A binder for the hydrogenase maturation factor HypA from Actinomycetes faces a mixed chemical problem. The site spans helix, strand and loop, and sets nonpolar side chains beside charged ones. Covering the former sheds water favorably, but any polar group buried along the way needs a new partner.

Target sequence: MHELSLCRSLFEIVTRAAAGREVETVHLRVGQLRQVIPATLEYCWEMTCAHGPLAGSRLAVESVPVRLECHDCHATTLIEHALVLVCGQCGSGRVRPIEGEEFIVTTIDVRTQECADEAADREHKVSGASAGMAQTAQDGDN

Starting binder, an 89-residue miniprotein: VERIFLYTLIFDDGIWFAIAYDENPPPFRFYLFVNGETYTFTFSFEEVRRIFPDIDDDSEEDFERLMRAMIDYLRDNPDDEFLLDLLRR

The predicted pose of the binder on its target:
């Protein structure tokens, strides 16, 4: 299945990028020319991640519409409905997609132990001192 | 919650390419995935400038330009072993 193969590649990328951290959300841009159904991709992701290090992570899919550049008149055309790849200005078939072929992980949201521990320690320490000075050292804290 | 930034290309034929980095600061972690092989690098700005000497700034904007240029180059030159050898350690 096409979506399952993409999820296996995605799983390898996300696992390595997370480097052992717990993954909450994977932000993915998928071009409409890829002809991938977001709900099917999300289901395949859940199955691919089951019983592994990425179990419980969520795939957030942004659909990217097709935008064409015409070689004849140089106009751009946004494809709204049917995948009829012609220039909307002059009707030329000499077009190329400049958007709509994406399958891109843009970011992943991970949970770190330092973030959780720092928040607990910071709340405890701030209760006994001026908060302003303690708050300015957060990058130095890690 | 921390955010990891990525630049990725995933092709239907099972070939994929990804570069990932943490928000701040060096060393940046790079993951290059080509033809089922995985290459992992950790670079400072100085090491990145050595690989791509035409990018001489150490700002985040220039780093993103470098990553985009590397992805574009590999996309246009998938058989170029020189860049792959340069990325190997």
């Amino acid at each position: 299945m096409h979506e399952l193969s993409l999820c296996r590649s995605l799983f390898e990328i996300v696992t390595r990028a997370a480097a052992g951290r717990e993954v909450e959300t994977v932000h993915l841009r998928v071009g409409q020319l890829r002809q991938v159904i977001p709900a099917t991709l999300e289901y395949c992701w859940e199955m691919t991640c089951a019983h592994g290090p990425l179990a419980g992570s969520r795939l957030a899919v942004e659909s990217v519409p097709v935008r064409l550049e015409c070689h004849d008149c140089h106009a751009t055309t946004l494809i709204e409905h049917a995948l009829v790849l012609v220039c909307g200005q002059c009707g030329s078939g000499r077009v190329r997609p400049i958007e709509g072929e994406e399958f891109i992980v843009t970011t992943i949201d991970v949970r770190t132990q330092e973030c959780a521990d720092e928040a607990a320690d910071r709340e405890h320490k701030v209760s006994g001192a001026s908060a302003g000075m303690a708050q300015t050292a957060q990058d130095g804290d890690n | 919650v921390e955010r990891i930034f990525l630049y990725t290309l995933i092709f239907d034929d099972g070939i994929w390419f990804a570069i990932a980095y943490d928000e701040n600061p060096p060393p940046f972690r790079f993951y290059l995935f080509v033809n089922g092989e995985t290459y992992t690098f950790t670079f400072s700005f100085e090491e990145v400038r050595r690989i791509f000497p035409d990018i001489d700034d150490d700002s985040e904007e220039d780093f993103e330009r470098l990553m985009r240029a590397m992805i574009d180059y590999l996309r246009d030159n998938p058989d170029d072993e020189f860049l792959l050898d340069l990325l190997r350690r």

All structures and binding outcomes here are computed, not measured. Each design edits the current lead, initially the starting binder, which has no reliably predicted binding mode. An edit always names a binder residue.

## Design 1: the second strand

Ala18Arg leaves the modelled interface essentially unchanged. A long, cationic side chain replaces a methyl group, but neither version settles on the target, so there are no dependable contacts to compare. The edit is dropped.

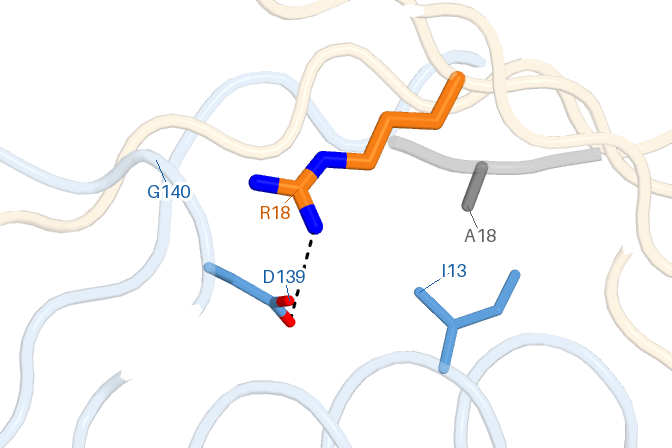
Ala18Arg near target Ile13, Asp139 and Gly140, with the old side chain gray, the new one orange and target residues blue, as in all the close-ups. Dashes in these pictures mark polar contacts in a single prediction; the text counts only contacts that most of the models share.

## Design 2: a loop position

With Asp22Ser, the modelled interface is about the same. The loop trades a negative charge for a hydroxyl, and placement remains uncertain. The starting binder stays the current lead.

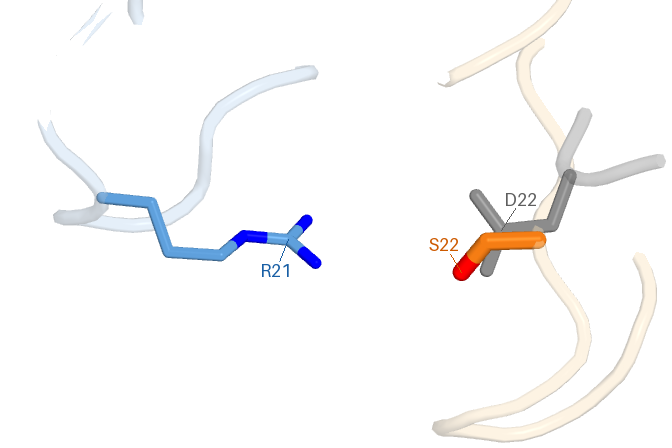
Asp22Ser near target Arg21, with the old binder superposed on the new pose.

## Design 3: the third strand

Phe33Leu makes no appreciable difference to the modelled interface. An aromatic ring becomes a branched aliphatic group, again without a defined complex, so little can be learned about this position's preferences. Phe33 is retained.

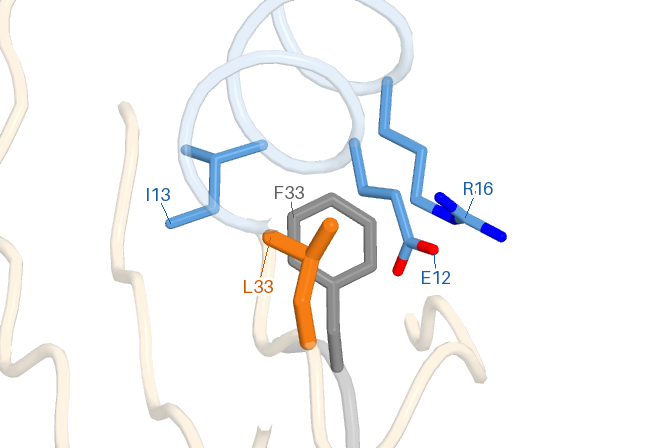
Phe33Leu with target Glu12, Ile13 and Arg16.

## Design 4: the first strand

Ile4Val improves the modelled interface, and a credible complex emerges. Binder Val4 hydrogen-bonds backbone to backbone with target Ile108 and nestles against target Ile108 and Val110. This is the pattern of paired β-strands, for which valine is well suited, although the contacts do not explain why losing one carbon matters. This design becomes the current lead.

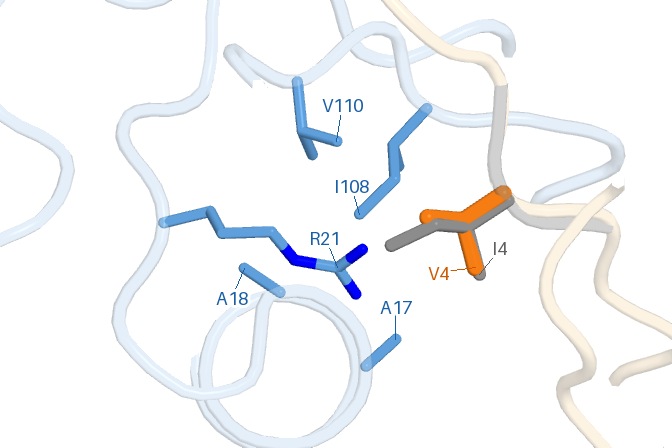
Ile4Val among target Ala17, Ala18, Arg21, Ile108 and Val110.

## Design 5: position 20

On introducing Ala20Trp, the modelled interface deteriorates sharply. Binder Ala20, in the second strand, only grazes target Ala17, and with tryptophan the defined binding mode disappears. There is probably too little room for an indole ring. Alanine stays.

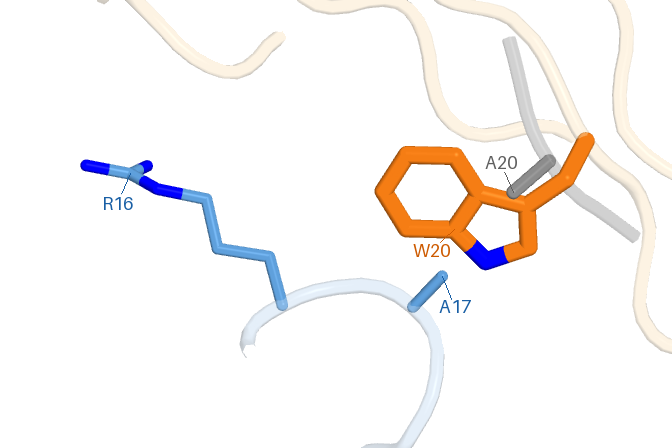
Ala20Trp beside target Arg16 and Ala17.

## Design 6: the end of the first strand

Ile10Met + Phe11Met + Asp12Gln makes the modelled interface deteriorate greatly. In the current lead, binder Ile10 rests on target Ile13 and Phe103, and its backbone hydrogen-bonds to target Arg34. Binder Phe11 brushes that arginine, while Asp12 forms a salt bridge with it. The variant has no dependable placement and is discarded. Losing the charge pair may contribute, but no edit is tested alone.

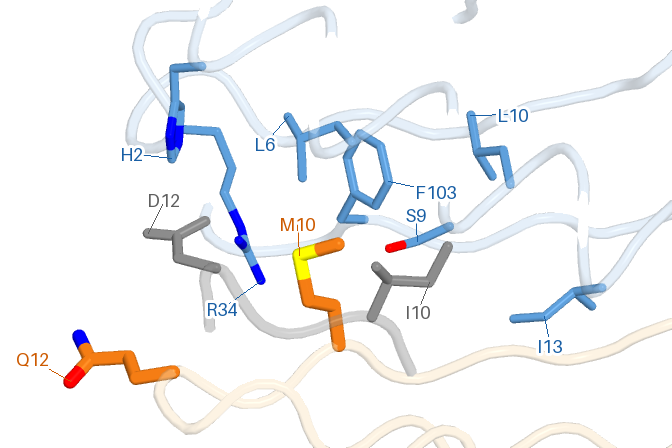
Ile10Met + Asp12Gln, with target residues including Ile13, Arg34 and Phe103.

## Design 7: the loop again

The edit is Asp22Ala, and the modelled interface deteriorates severely. Binder Asp22 forms a salt bridge with target Arg21, which alanine cannot replace, and the complex becomes uncertain. Removing this charge was presumably harmless in design 2 because there was no settled interface to lose. Aspartate is kept.

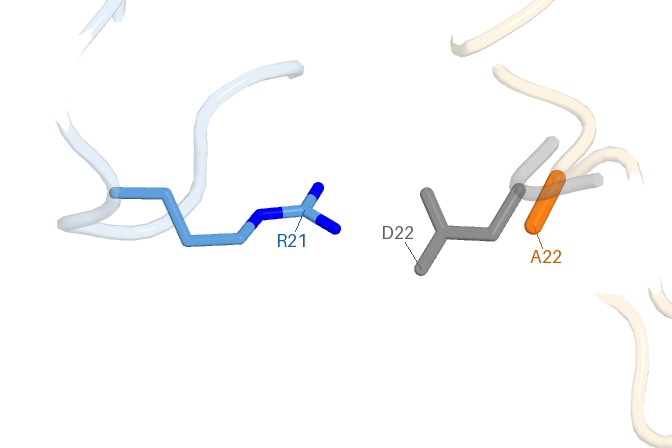
Asp22Ala opposite target Arg21.

## Design 8: position 5

Under Phe5Gln the modelled interface deteriorates. Binder Phe5, in the first strand, lies against target Thr107, whereas glutamine only skims target Thr106 and Thr107. The binder shifts, and its Thr8 gains contact with target Val105. A flexible amide probably covers threonine's methyl group less well than a ring does. The edit is rejected.

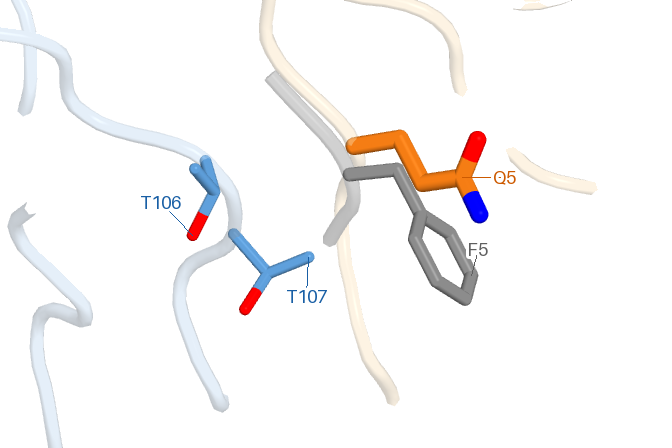
Phe5Gln beside target Thr106 and Thr107.

## Design 9: position 2

Glu2Leu causes the modelled interface to deteriorate. Binder Glu2 shares a backbone hydrogen bond with target Val110, and the variant has no reliable binding mode. Leucine has the same backbone groups, so that bond alone does not explain the result. Glutamate remains.

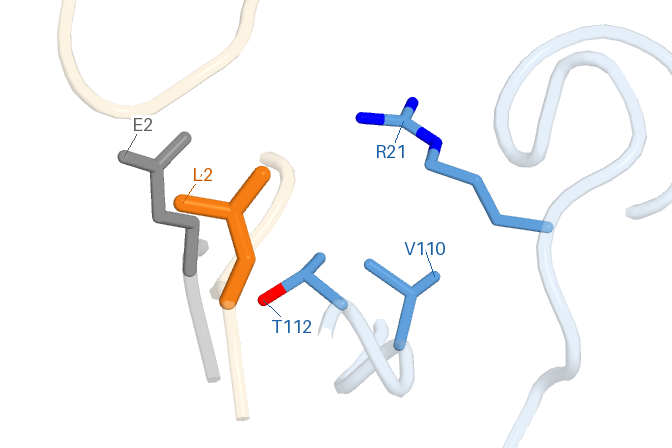
Glu2Leu near target Arg21, Val110 and Thr112.

## Design 10: the middle of the first strand

With Leu6Asp, the modelled interface deteriorates drastically. Binder Leu6 sits against target Ala17 and the stretch from Val105 to Ile108, and its backbone hydrogen-bonds to that of target Thr106. Aspartate abolishes the defined complex, probably because a carboxylate is costly to dehydrate in such nonpolar surroundings. The current lead stands.

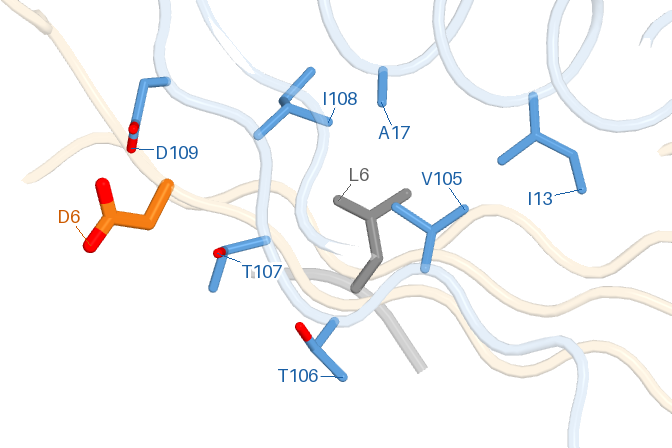
Leu6Asp with target Ile13, Ala17 and Val105 to Asp109, the variant superposed on the earlier pose.

## Design 11: two neighboring strands

For Leu6Asn + Phe11Ile + Ala20His, the modelled interface deteriorates by a wide margin. Binder Leu6's packing and the light contacts of Phe11 with target Arg34 and Ala20 with target Ala17 give way to uncertain placement. Polarity at position 6 and bulk at 20 echo earlier losses, and either could be responsible. None of the edits is kept.

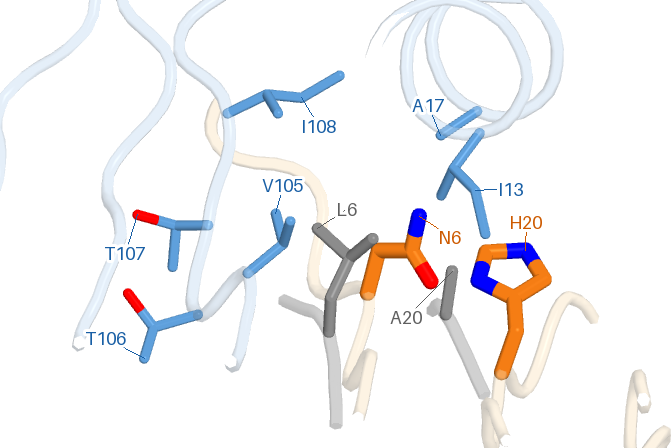
Leu6Asn + Ala20His near target Ile13, Ala17 and Val105 to Ile108.

## Design 12: along the first strand

Glu2Leu + Phe5Ile + Leu6Ile makes the modelled interface deteriorate. This time binder Leu2 keeps the backbone bond to target Val110 and adds packing with target Val110 and Thr112. Binder Ile5 still meets target Thr107. Binder Ile6 keeps its backbone bond but loses packing against target Thr106 and Thr107.

As the binder shifts, its Thr8 loses a hydrogen bond to target Val105's backbone, and its Ile10 parts from target Arg34 and Phe103. These distant losses may outweigh the local gains. The set is dropped.

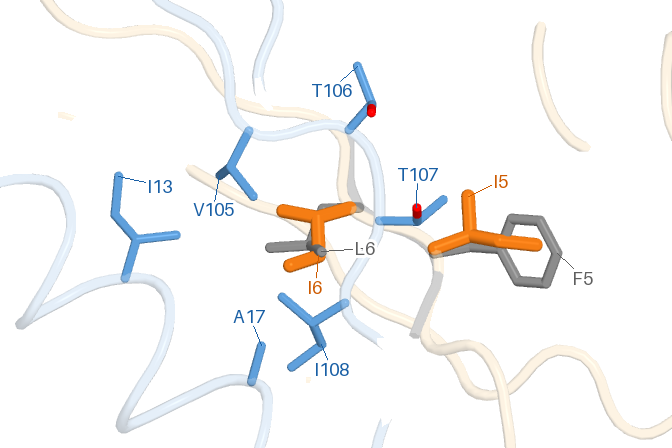
Phe5Ile + Leu6Ile with target Ile13, Ala17 and Val105 to Ile108, the old binder superposed on the new pose.

## Design 13: position 3

After Arg3Phe, the modelled interface deteriorates steeply. Binder Arg3 lies along target Thr107 and forms a salt bridge with target Asp109. Phenylalanine offers nonpolar surface but no charge, a likely reason that the complex loses definition. Arginine is retained.

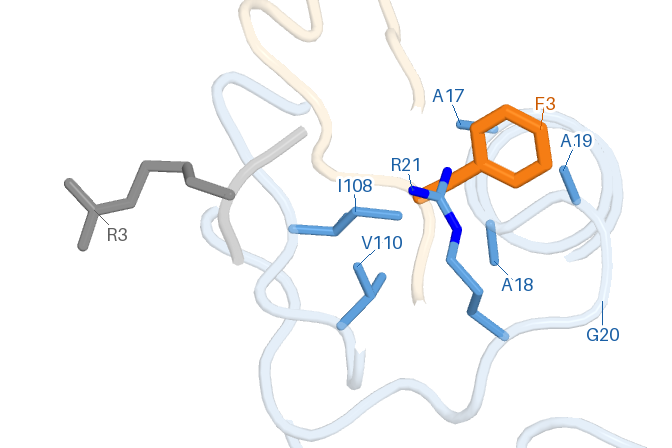
Arg3Phe with target Ala17 to Arg21, Ile108 and Val110, the variant superposed on the earlier pose.

## Design 14: the first and fourth strands

With Val4Ile + Leu6Met + Phe41Tyr, the modelled interface improves. Binder Ile4 keeps the backbone bond to target Ile108 and leans on target Arg21 and Val110. Binder Met6 preserves the backbone bond to target Thr106 and packing against target Ala17, Val105 and Ile108. Position 41 has no persistent target contact either way.

The binder shifts, bringing its Thr8 against target Val105 and its Ile10 against target Ser9. Methionine's flexibility may ease this adjustment, but credit cannot be assigned. Isoleucine's return shows that valine is not essential at position 4. This design is the new current lead.

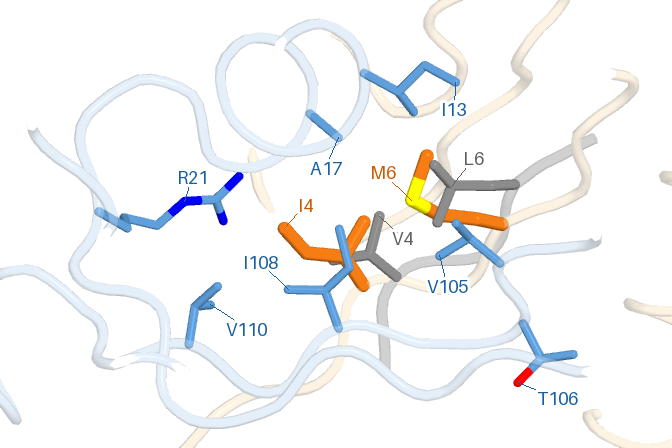
Val4Ile + Leu6Met with target residues including Ala17, Arg21, Val105, Ile108 and Val110.

## Design 15: the terminus, first strand and second helix

Val1His + Ile10Gln + Glu60Asp + Phe63Asn improves the modelled interface. Binder Val1 rests on target Asp109, whereas His1 only brushes target Glu24, Val110 to Thr112 and Cys115. Binder Gln10 gives up isoleucine's packing on target Ser9, Ile13 and Phe103 but hydrogen-bonds to target Arg34. Helix positions 60 and 63 make no lasting target contact before or after.

In the shifted complex, binder Trp16 settles against target Leu6 and Phe103 and hydrogen-bonds to target Ser9. Binder Ala18 leaves target Ile13, and binder Tyr31 and Thr38 lose hydrogen bonds to target Arg16. The indole may more than replace isoleucine's packing, though no edit is isolated. All four enter the current lead.

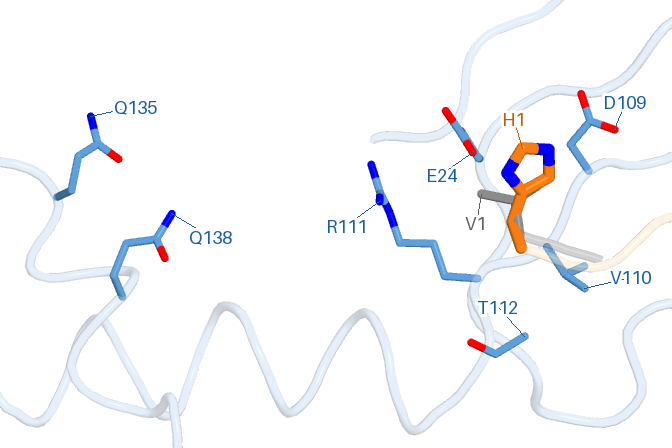
Val1His with target residues including Glu24 and Asp109 to Thr112.

## Design 16: a loop and the fourth strand

Given Asn24Gln + Phe43Tyr + Ser44Thr, the modelled interface deteriorates markedly. None of these binder positions touches the target consistently in either version, so contacts do not explain the loss from such conservative edits. They are not adopted.

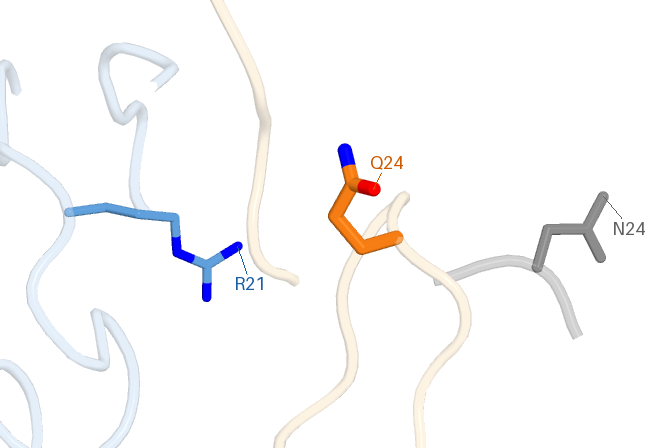
Asn24Gln with target Arg21, the old binder superposed on the new pose.

## Design 17: the first strand and a loop

Thr8Ile + Gln10His + Asp22Ser makes the modelled interface deteriorate heavily. In the current lead, binder Thr8 touches target Val105 and hydrogen-bonds to the backbone of target Phe103 and Val105. Binder Gln10 hydrogen-bonds to target Arg34, and Asp22 pairs with target Arg21. The variant cannot be placed reliably and is rejected. Losing either the threonine hydroxyl or the aspartate charge could account for this.

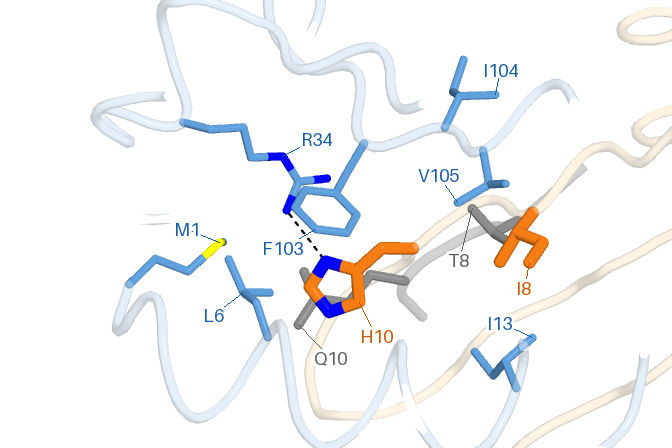
Thr8Ile + Gln10His with target residues including Arg34 and Phe103 to Val105.

## Design 18: the terminus and two strands

With His1Tyr + Arg3Met + Arg29Lys + Phe33Ile, the modelled interface deteriorates strongly. The binder shifts, and its Tyr1 makes firmer contact with target Glu24, Val110 and Arg111. However, binder Met3 only skims the target strand, forfeiting the salt bridge to target Asp109.

Binder Arg29 hydrogen-bonds to target Ala17's backbone, despite the nearby like charge of target Arg21, whereas Lys29 holds no steady contact. Binder Phe33 covers target Glu12, Ile13 and Arg16, but Ile33 reaches only Ile13. These losses plausibly outweigh tyrosine's gain, and the edits are discarded.

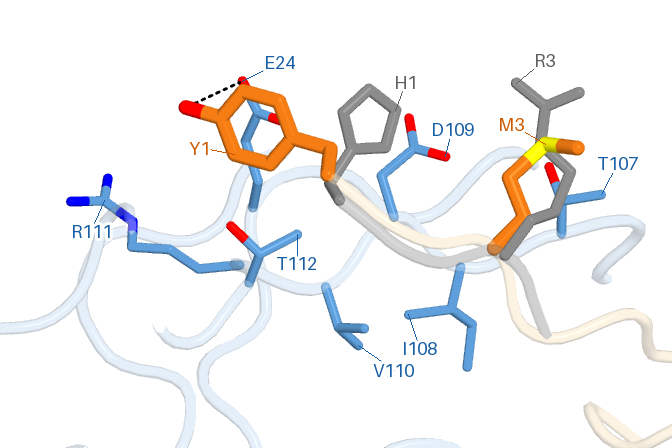
His1Tyr + Arg3Met with target Glu24 and Thr107 to Thr112, the old binder superposed on the new pose.

## The resulting binder

Design 15 is the best overall, with a confidently modelled interface far better than the starting binder's. It carries Val1His + Leu6Met + Ile10Gln + Phe41Tyr + Glu60Asp + Phe63Asn.

Final sequence: HERIFMYTLQFDDGIWFAIAYDENPPPFRFYLFVNGETYTYTFSFEEVRRIFPDIDDDSDEDNERLMRAMIDYLRDNPDDEFLLDLLRR

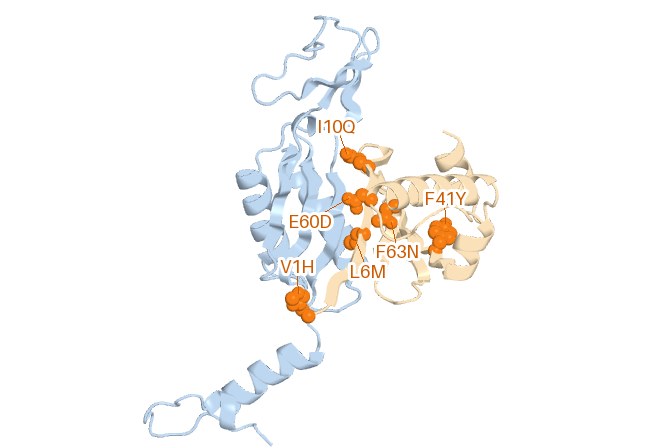
The whole final complex, with the target pale blue, the binder pale orange and side chains that differ from the start as orange spheres.

The predictions favor a binder strand paired with the target's, with backbone bonds from binder positions 2, 4 and 6 to target Val110, Ile108 and Thr106. Position 4 suits valine or isoleucine, depending on context, and position 6 suits leucine or methionine. Binder Phe5 and Tyr7 cover target Thr107 and Ile104, while Thr8 supplies a hydroxyl to the target backbone.

Around this strand, the models favor complementary polar groups: binder Arg3 for target Asp109, Glu2 and Asp22 for target Arg21, and Gln10 for target Arg34. Binder Trp16, Tyr31 and Phe33 lay aromatic rings on the target helix, with Arg29 bonding to its backbone, although their individual contributions are not established.

The predictions disfavor polar side chains at binder positions 5 and 6, bulk at 20, leucine at 2, and loss of charge at 3 or 22. Even conservative edits away from the contact surface need checking in the whole modelled complex.